The target was the Ppx/GppA phosphatase domain-containing protein from Acidovorax.

Target sequence: MDLGVVYRQAHALVAPGSCVTALHLGSEHSELATGQEPTKPSATLTLALGQQKTVRDFFRSAVPTPLELETAIAWVEDEVYAAHVRHRQWVPEGHTALLLSVDPMLHEIATLAGVAPGAERVLTLEAMERLFNRLAAVVQGRPAAHEGLPASPAFAASLLILRELMHHMPFAHITLLDKR

Starting minibinder: MNKEIEEFIKKAGEKYAELIYRSRPLNEKSLEERFKMKEELYEEYKKKFSGLSEVEFRKIMRGYLIKALKKYEKQ

Structure prediction before any mutation:
Amino acid sequence: MDLGVVYRQAHALVAPGSCVTALHLGSEHSELATGQEPTKPSATLTLALGQQKTVRDFFRSAVPTPLELETAIAWVEDEVYAAHVRHRQWVPEGHTALLLSVDPMLHEIATLAGVAPGAERVLTLEAMERLFNRLAAVVQGRPAAHEGLPASPAFAASLLILRELMHHMPFAHITLLDKR
Amino acid sequence: MNKEIEEFIKKAGEKYAELIYRSRPLNEKSLEERFKMKEELYEEYKKKFSGLSEVEFRKIMRGYLIKALKKYEKQ
Repeated sequence: MDLGVVYRQAHALVAPGSCVTALHLGSEHSELATGQEPTKPSATLTLALGQQKTVRDFFRSAVPTPLELETAIAWVEDEVYAAHVRHRQWVPEGHTALLLSVDPMLHEIATLAGVAPGAERVLTLEAMERLFNRLAAVVQGRPAAHEGLPASPAFAASLLILRELMHHMPFAHITLLDKR
Repeated sequence: MNKEIEEFIKKAGEKYAELIYRSRPLNEKSLEERFKMKEELYEEYKKKFSGLSEVEFRKIMRGYLIKALKKYEKQ
């Protein structure tokens, strides 16, 4: 899927003149496309943040250890900070960018966070934080099944990256759309 | 980068690693505490030195942080 297609799809759903950031969270890197013009993003950014890259670099088992998760947090947080510094230059003062994606893994995260199925699914930062706290409990020894979470390092990596993006850019919510 | 700045950043990374190790269990409070530590370490850097942006400072400190965390993992 071309991120430009996601960007245009997002602009079709928001009010004219909105600033949109389309997100693709890939295996080796993540991509952002930001702008107010509905046909073309004015800026794009590639982040060294990917779910498989994070697993490969930091996680040794199905459930990360506390130290493994904390090491990954330190890496991801700094990459997000660099992205924040650049992204804020593209969003006018006093405005916020609306975050949207079509990624299947982010739809899975939304489901686990309690967001009902639908054509437009809104995952709030508050719900994301609650889900991340459940992952943290699993990392610290609570069985994954007890929290209703997959024992998957790729899931843990994807959740970590999305949480860091939403918390530190910041984004109050992400809207998940069906892939066209 | 001169040796005085490099030693400062190395010590900053080691201090941050100690905070991570000490601030278990992992939860919202401990995550906020470590985020504030990063901000504080850069502010300390700026009071003594110049030349690095926060992005650059964090990138260099991260290398030292990761090395220090690996030492705790072996304990």

All structures and binding outcomes described here were computed, not measured.

## Mutant 1

E18D/Y72K: a much better predicted binder, which became the template. Neither binder position, 18 in helix 1 or 72 in helix 3, had a steady target contact before or after, so the contacts did not explain the gain.

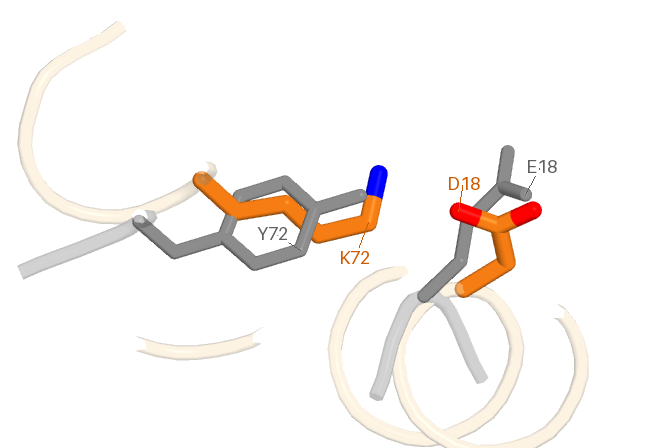
E18D and Y72K, with old side chains gray and new ones orange; target residues, otherwise blue, are too distant to appear. Here and below, any dashes link polar atoms that lie close in one sampled model; the text counts only contacts that most of the models share.

## Mutant 2

R24Q/K38M was predicted to weaken binding sharply. In the template, loop residue R24 formed a salt bridge with target E70, and K38 in helix 2 bridged to target E77 and D78. The mutant could not be placed reliably on the target. Removing two positive charges facing an acidic surface was a plausible cause.

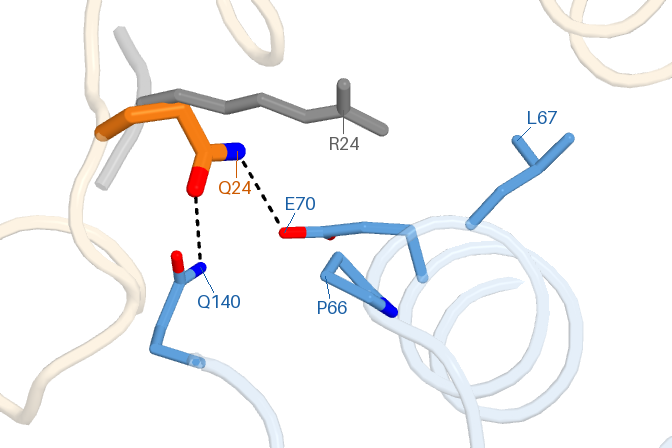
R24Q with target P66, L67, E70 and Q140.

## Mutant 3

For R24W/E73D, predicted binding was much lower. The loop tryptophan lay against target P66, E70 and Q140 but could not replace arginine's salt bridge to E70. In helix 3, the shortened acid at position 73 still met target L67. This suggested the loop change mattered more, although the two were not separated.

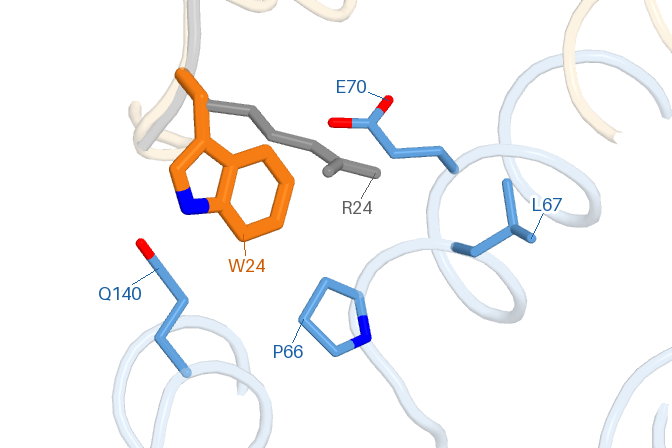
R24W with target P66, L67, E70 and Q140.

## Mutant 4

L31W/E54L: a far worse binder in the prediction. W31 in helix 2 kept leucine's contacts with target I73 and F132 and also reached R163 and E164. L54 in helix 3 stayed against target Y81 without glutamate's hydrogen bond. Binder L26 lost target L69 and I73, and the salt bridge to target D78 passed from binder R58 to R62. The bulky indole may have displaced the nearby loop, or the missing hydrogen bond may have been costly.

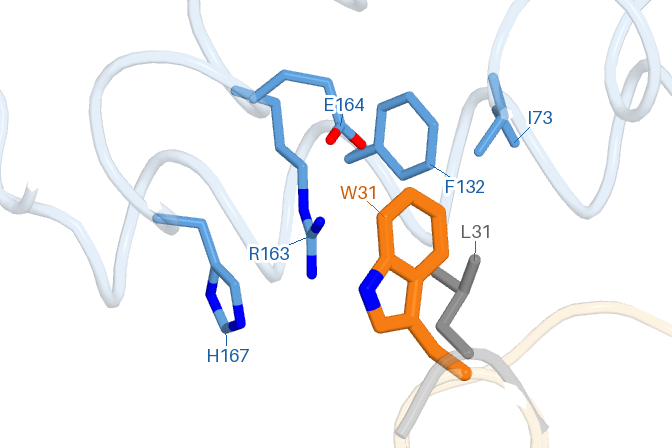
L31W with target I73, F132, R163, E164 and H167.

## Mutant 5

L26Y/F35G greatly weakened modelled binding. Loop residue L26 had rested on target L69, I73 and A136, with a backbone hydrogen bond to Q140. Tyrosine instead met target I73, F132 and R163 and hydrogen-bonded to R163 and E164. In helix 2, glycine gave up F35's contacts with target E77 and H168. Losing that ring, and perhaps some helix stability, may have outweighed the new hydrogen bonds.

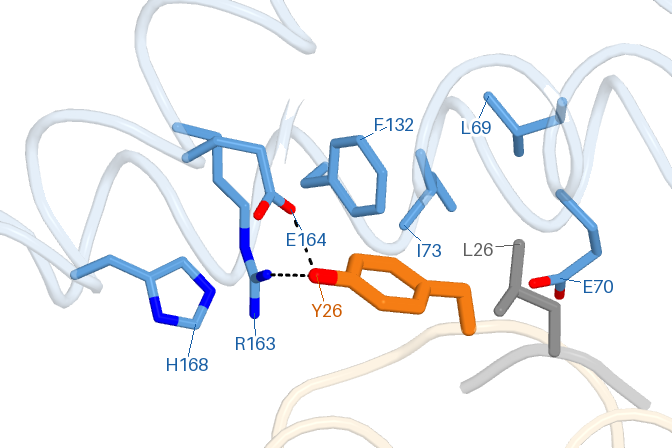
L26Y with nearby target residues, including I73, F132, R163 and E164.

## Mutant 6

For K3E/F35K, computed binding was lower. Position 3 in helix 1 had no lasting target contact in either form. Binder K35 kept target H168 but lost E77, forming no salt bridge despite the opposite charge. A broad aromatic face seemed to suit this spot better than a flexible cation.

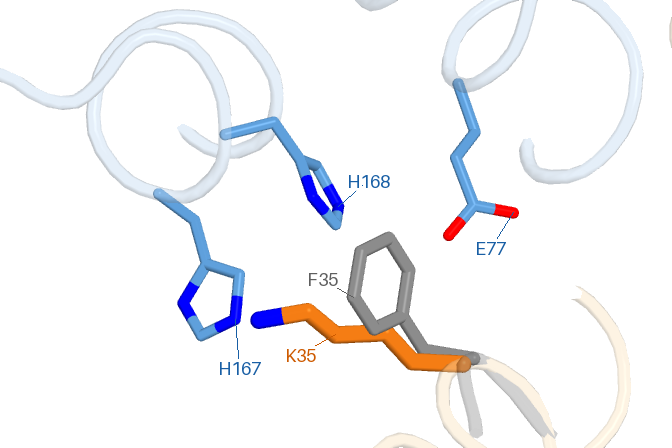
F35K with target E77, H167 and H168.

## Mutant 7

L26H/R62T: essentially no change in predicted binding, so the template stayed. Of the loop leucine's contacts, histidine kept only target I73. R62 in helix 3 had lain against target W75 and D78 and bridged to E79, whereas threonine touched A74 and hydrogen-bonded to D78. Binder R24 also lost its salt bridge. The new hydrogen bond, and contacts from binder E28 and L31 to target H167, may have offset these losses.

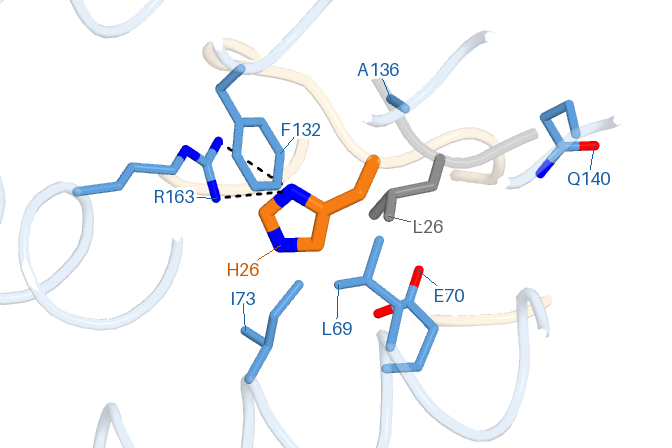
L26H with nearby target residues, including L69, I73, A136 and Q140.

## Mutant 8

Y21E/L26P strengthened predicted binding, and this mutant became the template. Y21 in helix 1 had only grazed target L67, and glutamate made no steady contact. In the loop, proline kept target I73 and A136, added E70, and gave up L69 and the hydrogen bond to Q140. Binder P25, E28 and L31 gained contacts with target Q140, E129 and R163 respectively, while binder R62 lost its bridge to target E79. Proline's restricted backbone may have held the loop in a favorable shape, but Y21E could also have contributed.

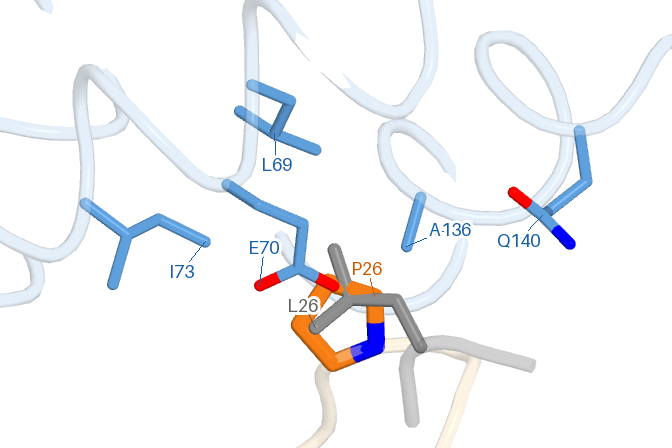
L26P with target L69, E70, I73, A136 and Q140.

## Mutant 9

For K38R/R62N, expected binding was much lower. Binder K38 had paired with both target E77 and D78, while arginine paired only with E77. Binder R62 had covered target A74, W75 and D78 and formed a salt bridge with D78, but asparagine merely brushed A74 and W75. Target D78 thus lost two charged partners at once, a likely reason for the drop.

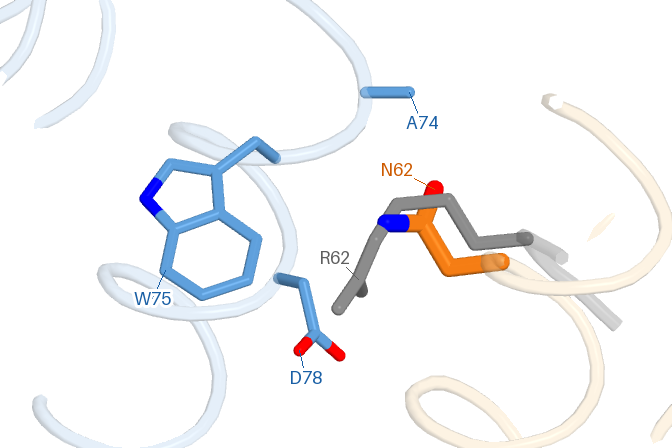
R62N with target A74, W75 and D78.

## Mutant 10

P26S/G51N: no real change in modelled binding, and neither change was kept. Serine made only glancing contacts around target E70, I73 and A136, where proline had sat closely, and loop position 51 still made no steady contact. Binder N27 gained target N133, while binder R34 lost its salt bridge to target E70. Close packing at position 26 appeared dispensable here.

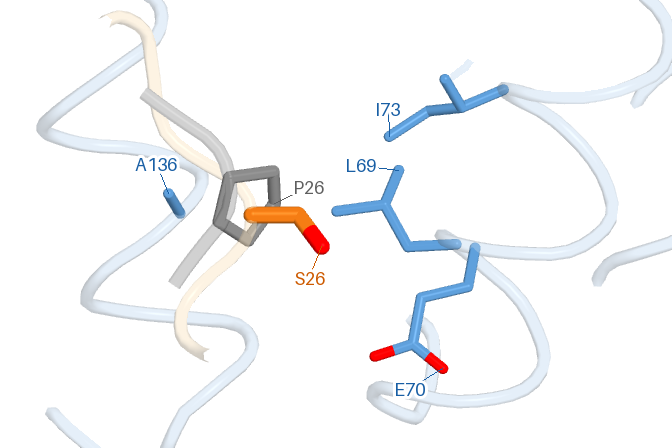
P26S with target L69, E70, I73 and A136.

## Mutant 11

I20L/R62G was predicted to weaken binding severely, and no reliable bound arrangement emerged. I20 in helix 1 had rested against target E70, and leucine altered its branching. Glycine removed the side chain that had met target A74, W75 and D78 and may have loosened binder helix 3. It was the more drastic change, though its share of the loss was not isolated.

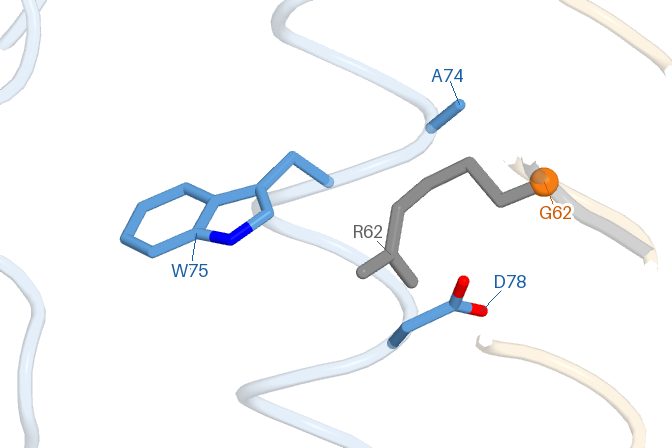
R62G, overlaid on the template's pose, with target A74, W75 and D78.

## Mutant 12

For R24W/K29L, computed binding was far lower. Tryptophan traded the salt bridge with target E70 for packing against P66, E70 and V139, and binder P26 lost target I73 and A136. Position 29 in helix 2 had no steady contact either way. The large ring may have shifted the loop off its hydrophobic patch.

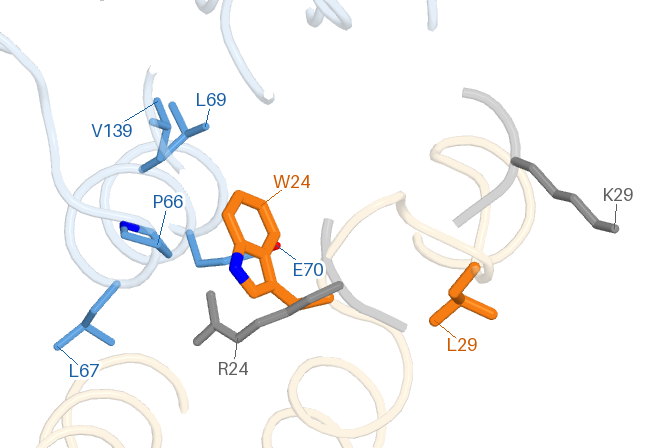
R24W and K29L with target P66, L67, L69, E70 and V139.

## Mutant 13

K70E/K71E: about the same predicted binding, so the template was retained. In binder helix 3, position 70 only skimmed target L67 with either charge, and position 71 had no steady contact, which probably explained the tolerance. Binder R24 lost its salt bridge to target E70 without evident cost.

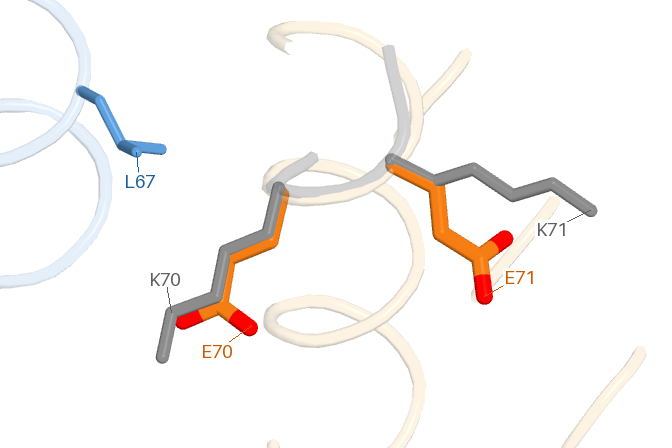
K70E and K71E with target L67.

## Mutant 14

R24W/F35E weakened modelled binding. Binder W24 touched target P66, E70, V139 and Q140 but lacked the salt bridge, and neighboring P25 lost target Q140. Binder E35 gave up the ring's packing with target E77 and H168 and put a negative charge beside E77. Repulsion and a disturbed loop could both have contributed.

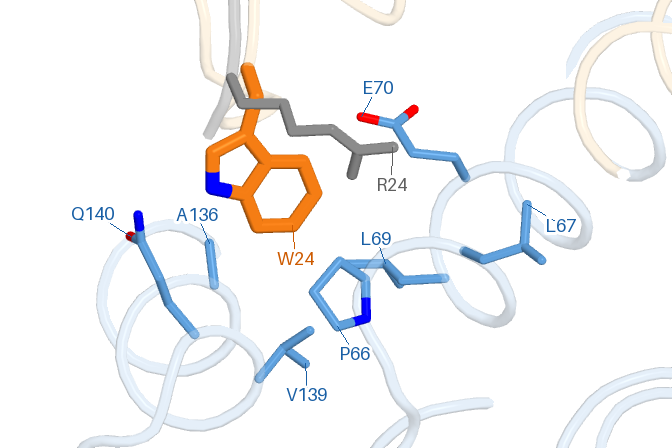
R24W with nearby target residues, including P66, E70, V139 and Q140.

## Mutant 15

For F35E/E73A, predicted binding was lower. Binder E35 kept contact with target H168 but again sat near the like charge of E77. In helix 3, alanine scarcely reached target L67, which glutamate had lain against. Charge repulsion, reduced packing or both may have been responsible.

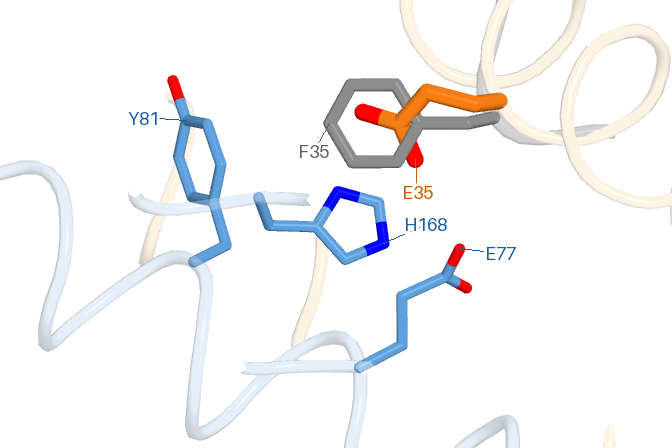
F35E with target E77, Y81 and H168.

## Final design

The best design was mutant 8, carrying E18D/Y21E/L26P/Y72K. It was predicted to bind far better than the start, with a confidently modelled interface.

Final sequence: MNKEIEEFIKKAGEKYADLIERSRPPNEKSLEERFKMKEELYEEYKKKFSGLSEVEFRKIMRGYLIKALKKKEKQ

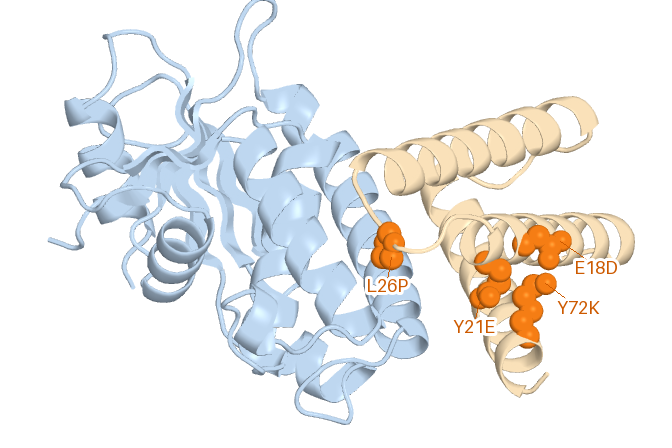
The final complex, with the target pale blue, the binder pale orange and side chains that differ from the start as orange spheres.

## What the predictions favored

The predictions favored positive side chains facing the target's acidic helix: binder R24 and R34 at target E70, K38 at target E77 and D78, and R58 and R62 at target D78. Individual salt bridges to E70 were sometimes lost without penalty, so R24's value may also have involved shape. Around these charges, binder L31 provided nonpolar packing on target I73 and F132, F35 an aromatic face against target E77 and H168, and V55 a small hydrophobe on target Y81 and A82. Binder E54 hydrogen-bonded to target Y81. Proline occupied binder position 26 in the best design, though serine was tolerated.

Because changes came in pairs, lessons about single positions remained inferences. The predictions disfavored every mutant that replaced binder R24, F35 or K38, including those with tryptophan at 24 or an acid at 35, and also the L31W/E54L pair. At binder position 62, they favored keeping a polar link to target D78, through arginine or threonine, and avoiding asparagine or glycine.